# Fitting an antibody to the helical face of an Hpt domain

A protein surface that mixes acidic and hydrophobic side chains poses a chemical problem. A binder has to cover the nonpolar patches without stripping water from charges it cannot pair. The target here, an Hpt domain-containing protein from Alphaproteobacteria, presented such a surface, with aspartates and glutamates scattered among leucines, valines and alanines on its helices and a neighboring loop.

Target sequence: MAESTWDEKVVLDRGHLNGYTGGDRELAKQVLEIFADNAPGYLDVLSAADCDNWRSAAHKLKGAARGIGAWRLARAAERAELMGVAGLGDPKREAVLSELQVRLEELLVEIKS

Starting antibody Fv: VH: QVQLQESGPGLVKPSETLSLTCTVSGFPIFLRNWHWVRQAPGKGLEWLGVITREEKAYYNTPFTSRLTISVDTSKNQFSLKLSSVTAADTAVYYCARKNLRALDHWGQGTLVTVSS VL: EIVLTQSPDFQSVTPKEKVTITCRASQSVGTYLHWYQQKPDQSPKLLIKHINTLQSGIPSRFSGSGSGTDFTLTINSLEAEDAATYYCQQALNPTSTFGQGTKLEIK

This is the structural model for those sequences.
Amino acid sequence: MAESTWDEKVVLDRGHLNGYTGGDRELAKQVLEIFADNAPGYLDVLSAADCDNWRSAAHKLKGAARGIGAWRLARAAERAELMGVAGLGDPKREAVLSELQVRLEELLVEIKS
Amino acid sequence: QVQLQESGPGLVKPSETLSLTCTVSGFPIFLRNWHWVRQAPGKGLEWLGVITREEKAYYNTPFTSRLTISVDTSKNQFSLKLSSVTAADTAVYYCARKNLRALDHWGQGTLVTVSS
Amino acid sequence: EIVLTQSPDFQSVTPKEKVTITCRASQSVGTYLHWYQQKPDQSPKLLIKHINTLQSGIPSRFSGSGSGTDFTLTINSLEAEDAATYYCQQALNPTSTFGQGTKLEIK
């Protein structure tokens, strides 16, 4: 599978979201609120994932981010997924989690504005 | 950097309400869950409760009737009110930030003494 | 309610020795088991999250292990500065609990 063509600089593609929700502004708001409510939990699961569950937990976060047009977060989640398996405490794993956390925070601030 | 600072009266009379505020600096309060923990002199840590990102509060069972935790996002603060206090409520009170299910930042703690 | 029971309550130890502190949960907590260090007159400090992940700046002589209900904090080659009280914490649900604490003193 080749890398996605998403623009990694885009925190939230509101045009994508508008297309996804058919121009319904209230639905778009609800979709973003559902994401904001659930995405921190997806990252929590990933942070605690063992070797067998890391890839699928990363995939779930990627899918959620991609669904709303959060390309910056989706790219970091894709990199976590492609990294495969790293043991708890591995510096590369912690660096990936830290980056995901920063990007999720940026997105949550954007959603609230 | 994230900093947490507890503030409030250090002395509270029995039967009154203990009220504390935690001021959060360098981090938007709506991004995490925030906890109160206390420690009576010479004793261990006692978890009191949490206010979540969704502004829902959960309390340790013994405190459900007396404890209220709230948040003011405009001031970047969250607060604790504990009613009907007794000498048993004398403790150092800590506020803390939850990050990835662990309490990664703590305030300095503030001693509250319940005495006549 | 999930009860965490630490052992021992107190231990007097010689520098350079290996120290082991246990934490037993009344039910499985998955990987949501964390360790804190509290030195006299200080706030608690997160040492280890998710059983075995050391926080930045924590010396490598600290390690964690365990699974399910039985967990261990290990200090390889104790230093004088490690005299403190250690707490385990479970965070499986929105609510949380701490173990009763283990106080380490230097002989």

All structures were modeled, and the binding effects estimated from them have not been tested experimentally. Antibody residues are labeled heavy or light and numbered sequentially along each chain, without a standard antibody scheme. Each design was made from and compared with the best one so far, called the reference.

## 1. Heavy N99T

Replacing heavy N99 with threonine lowered predicted affinity. The asparagine, in CDR-H3, had formed a hydrogen bond with target Q101, whereas the variant could not be placed reliably on the target. Threonine branches close to the backbone and may have suited this loop poorly. The starting design remained the reference.

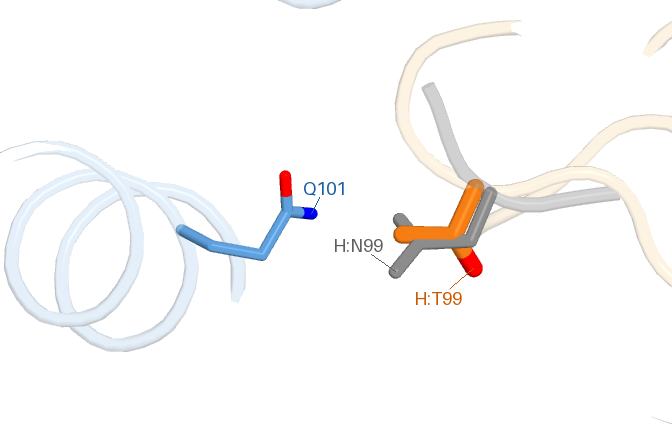
Heavy N99T beside target Q101, with the old side chain in gray, the new one in orange and the target in blue. Here and below, any dashes link polar atoms that lie close in one sampled model; the discussion ignores those that don't recur across predictions.

## 2. Heavy K98E

With heavy K98E in CDR-H3, computed binding went down sharply. The lysine had no consistent target contact in the reference, and the variant's binding position was uncertain, so contacts did not explain the loss. Turning a positive charge negative near an acidic surface was a plausible cause.

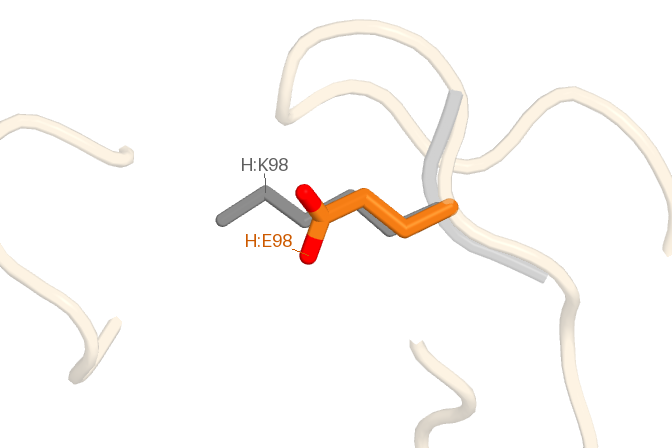
Heavy K98E overlaid on the reference pose, with no target residue near enough to draw.

## 3. Light H50T

Predicted affinity was much lower for light H50T. The CDR-L2 histidine had rested against target A48, and no dependable complex emerged with threonine. A flat ring can cover a small residue such as alanine, which a short, branched side chain may have been unable to do.

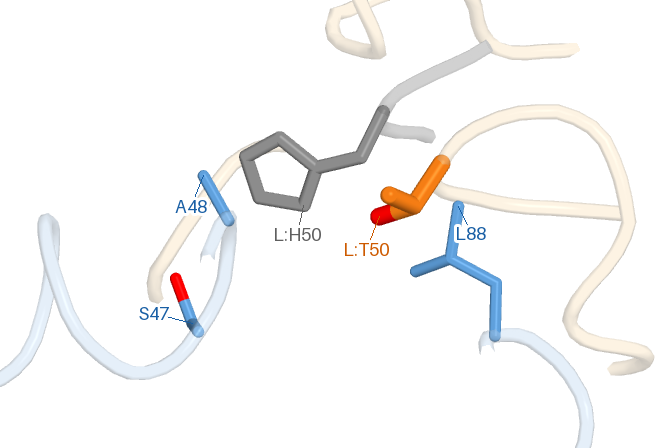
Light H50T with target S47, A48 and L88.

## 4. Light H50N

The replacement light H50N sent computed binding far down. Asparagine can mimic some of histidine's hydrogen bonding, yet this variant had no well-defined position on the target. Taken with the threonine result, this suggested that polarity alone was insufficient and that the ring's fit against target A48 mattered.

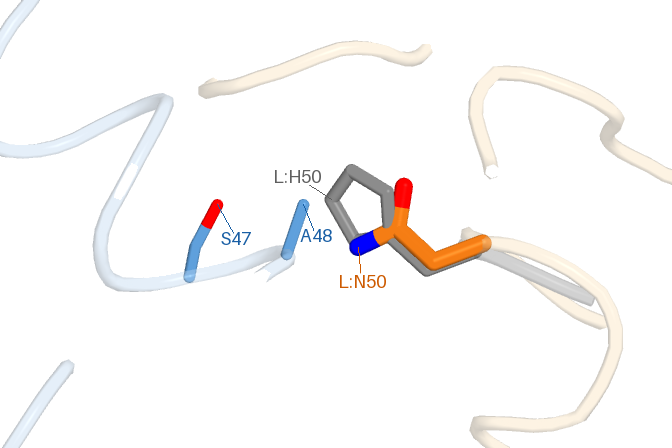
Light H50N superimposed on the reference pose, beside target S47 and A48.

## 5. Heavy E54S

Computed binding went up with heavy E54S. In CDR-H2, the glutamate had held its negative charge close to that of target D37. Serine made no steady contact, so the gain probably came from relieving repulsion: a replacement can help without adding an interaction. This design became the reference.

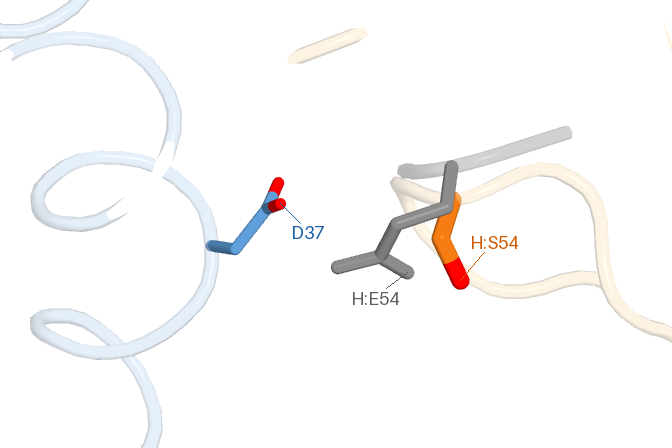
Heavy E54S near target D37.

## 6. Heavy R53K

Heavy R53K, in CDR-H2, gave lower predicted affinity. Arginine had hydrogen-bonded to the backbone of target A36 and leaned against target P40. Lysine kept the hydrogen bond and added a salt bridge to target D37 but lost the proline contact, while heavy R32 gained contact with target Q101. These changes did not readily explain the decline, although exposed salt bridges often contribute little because water competes for both charges.

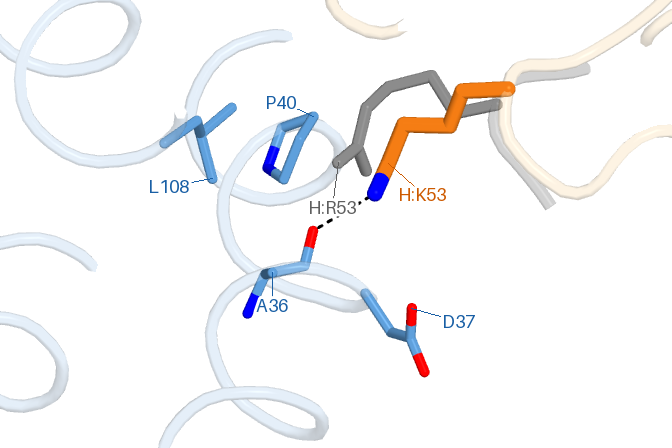
Heavy R53K with target A36, D37, P40 and L108.

## 7. Heavy R53N

Predicted affinity was essentially unchanged by heavy R53N. Asparagine preserved the hydrogen bond to the target A36 backbone and gave up target P40, while heavy S54 came against target D37. Neither a positive charge nor the proline contact therefore seemed essential here. The reference kept its arginine.

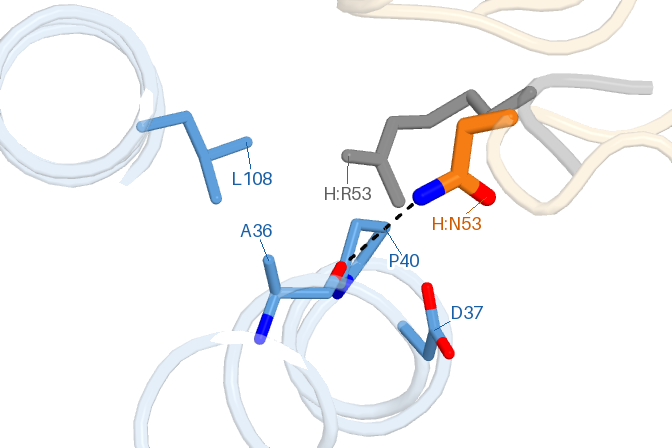
Heavy R53N among target A36, D37, P40 and L108.

## 8. Heavy F27Y

Heavy F27Y left computed binding about level. The CDR-H1 ring still lay against target E105, and its new hydroxyl donated a hydrogen bond to that residue. The bond may only have repaid the cost of removing water from the two groups. Phenylalanine was retained.

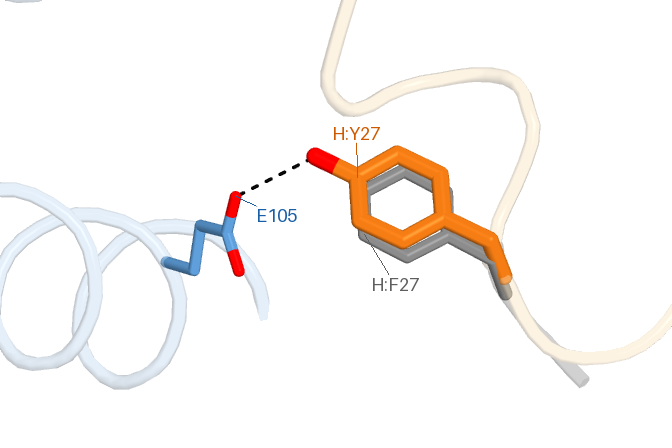
Heavy F27Y beside target E105.

## 9. Heavy R53V

With heavy R53V, predicted affinity was far lower. Arginine's contacts with target A36 and P40 gave way to an uncertain binding arrangement. Arginine, lysine and asparagine had all hydrogen-bonded to the target backbone, which valine's side chain cannot do. That might explain why it fared worst, though not the differences among the other three.

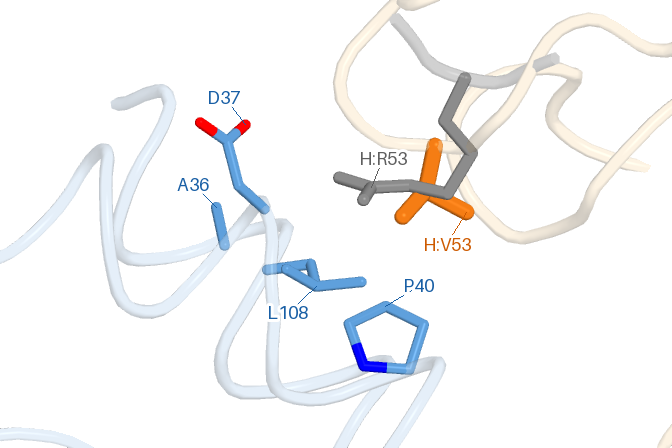
Heavy R53V with target A36, D37, P40 and L108.

## 10. Heavy L100F

The CDR-H3 replacement heavy L100F raised predicted affinity. Leucine had touched target L43 and S47. Phenylalanine kept these neighbors and also reached target L97 and Q101, while heavy R53 gained contact with target L108. The larger ring appeared to fill a partly hydrophobic space between helices more completely. It joined heavy E54S in the new reference.

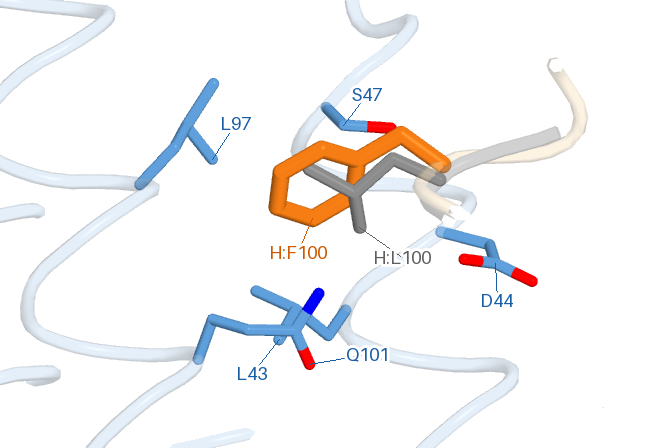
Heavy L100F among target L43, D44, S47, L97 and Q101.

## 11. Heavy R32N

Computed binding dropped steeply with heavy R32N. The CDR-H1 arginine had formed a salt bridge with target E105, and the variant yielded no trustworthy placement. Shorter and uncharged, asparagine probably lacked both the reach and the attraction to take over that role.

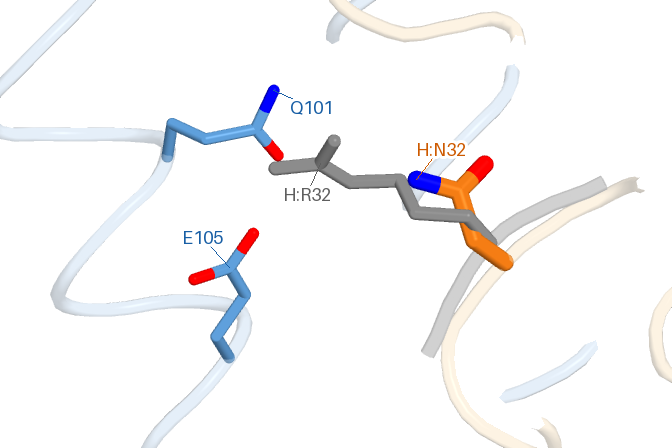
Heavy R32N overlaid on the reference pose, with target Q101 and E105.

## 12. Heavy N99K

For heavy N99K, predicted affinity was much lower. Asparagine had hydrogen-bonded to target Q101, but the lysine model was too uncertain to assign contacts. A long, charged side chain may have been hard to accommodate here. Evidently, an acidic target did not favor positive charge at every position.

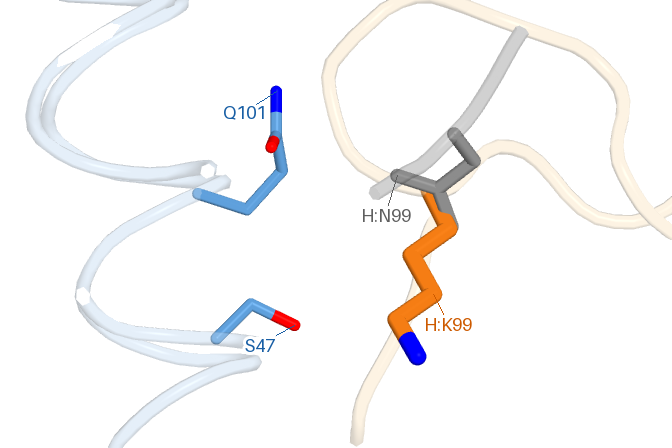
Heavy N99K with target S47 and Q101.

## 13. Heavy S54Y

Heavy S54Y brought computed binding down by a wide margin. Serine had only grazed target D37, and the tyrosine variant settled into no clear position. Crowding by the bulky ring was a likely reason. Together with the glutamate comparison, this pointed to a preference for a small, neutral residue, and serine stayed.

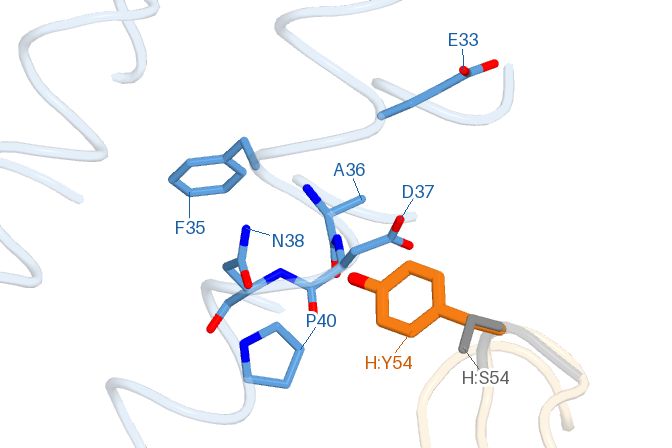
Heavy S54Y superimposed on the reference pose, near target E33, F35, A36, D37, N38 and P40.

## 14. Light N52P

Predicted affinity was lower with light N52P in CDR-L2. Proline maintained asparagine's contact with target L88, but interactions elsewhere disappeared. Light T31 and light T53 lost hydrogen bonds to the backbones of target A48 and G89, respectively, and heavy K98 lost the salt bridge it had by then formed with target D44. Proline's constrained backbone may have reshaped the loop and shifted the wider interface.

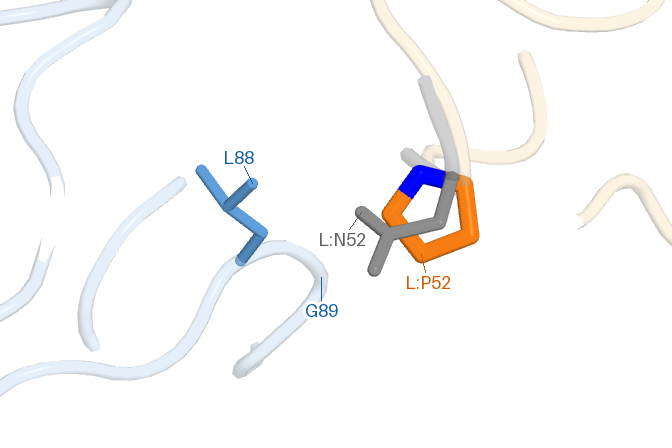
Light N52P beside target L88 and G89.

## 15. Heavy N99L

With heavy N99L, computed binding went up. The hydrogen bond to target Q101 was gone, and leucine merely brushed that residue, so direct contacts did not account for the gain. Leucine resembles asparagine in shape, lacking both threonine's early branch and lysine's charge, and it may have fitted the same space while being easier to bury. This design became the reference.

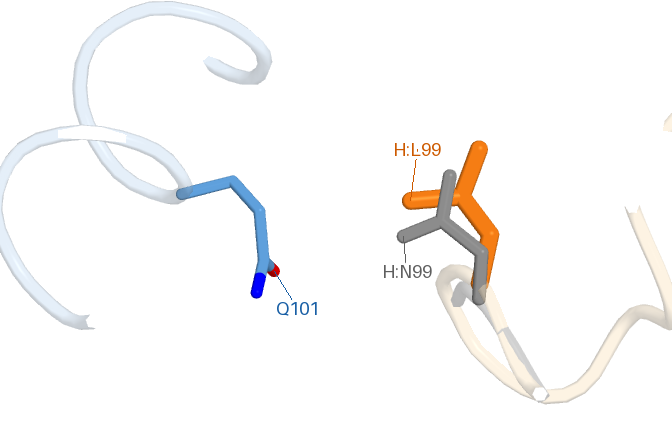
Heavy N99L near target Q101.

## 16. Heavy R32N

Applied to the updated reference, heavy R32N made predicted affinity far lower. The salt bridge to target E105 dwindled to a glancing contact. Heavy L99 came against target Q101, while heavy F100 lost contact with it. A large loss in two backgrounds strengthened the inference that the charge pair mattered, and arginine was kept.

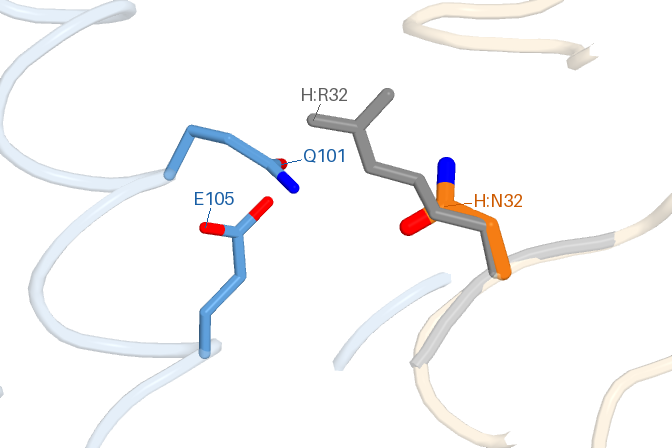
Heavy R32N with target Q101 and E105.

## 17. Heavy F100L

Computed binding went down with heavy F100L. Leucine retained target L43 and S47 but no longer reached target L97 or Q101. Closer contact between heavy L99 and target Q101 apparently did not compensate. This reversal supported the value of the larger ring whether its neighbor was asparagine or leucine.

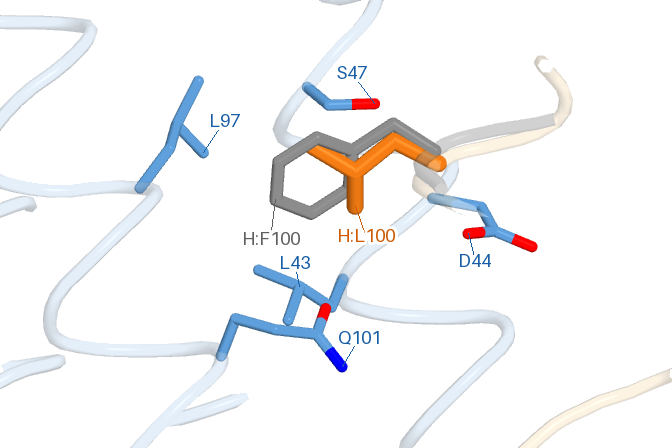
Heavy F100L among target L43, D44, S47, L97 and Q101.

## The resulting antibody

Design 15 was the best overall, carrying heavy E54S, N99L and L100F. Its predicted affinity was far higher than that of the starting antibody, and its interface was modeled with confidence.

Final sequence: VH: QVQLQESGPGLVKPSETLSLTCTVSGFPIFLRNWHWVRQAPGKGLEWLGVITRSEKAYYNTPFTSRLTISVDTSKNQFSLKLSSVTAADTAVYYCARKLFRALDHWGQGTLVTVSS VL: EIVLTQSPDFQSVTPKEKVTITCRASQSVGTYLHWYQQKPDQSPKLLIKHINTLQSGIPSRFSGSGSGTDFTLTINSLEAEDAATYYCQQALNPTSTFGQGTKLEIK

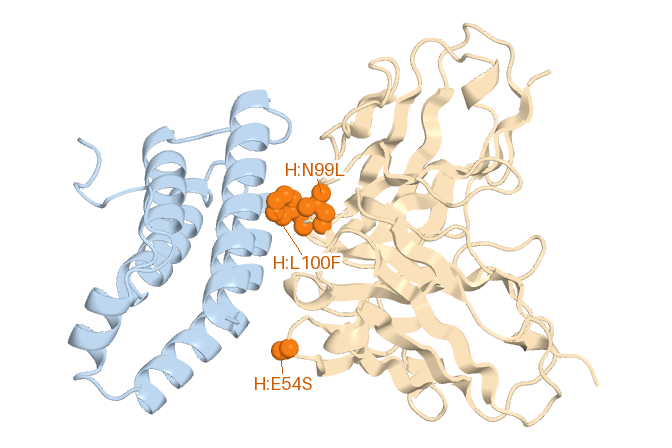
The whole final complex, with the target in pale blue, the antibody in pale orange and side chains that differ from the start as orange spheres.

## What this target wants from a binder

The predictions favored well-placed positive charges. Heavy R32 paired with target E105, heavy K98 and R101 with target D44, and light framework residue K49 with target E94. Of these, only heavy R32 and K98 were varied, each at a large cost to computed binding.

Around those charges, the models favored close-fitting rings and nonpolar side chains: phenylalanine at heavy 100 to span target L43 and L97, leucine at heavy 99, and histidine at light 50, which in the final complex lay against target S47 and A48 and hydrogen-bonded to the serine. Heavy F27, F30 and L31 covered the target helix from E105 to K112, with tyrosine serving about equally at heavy 27. Near target A36 and D37, the preference was for arginine or asparagine at heavy 53 and a small, neutral residue at heavy 54.

The predictions disfavored acid or bulk at heavy 54, valine or lysine at heavy 53, threonine or lysine at heavy 99, smaller polar residues at light 50 and proline at light 52. An added hydrogen bond or salt bridge was not enough to raise predicted affinity, which appeared to benefit more from removing repulsion and matching side chains to the available space.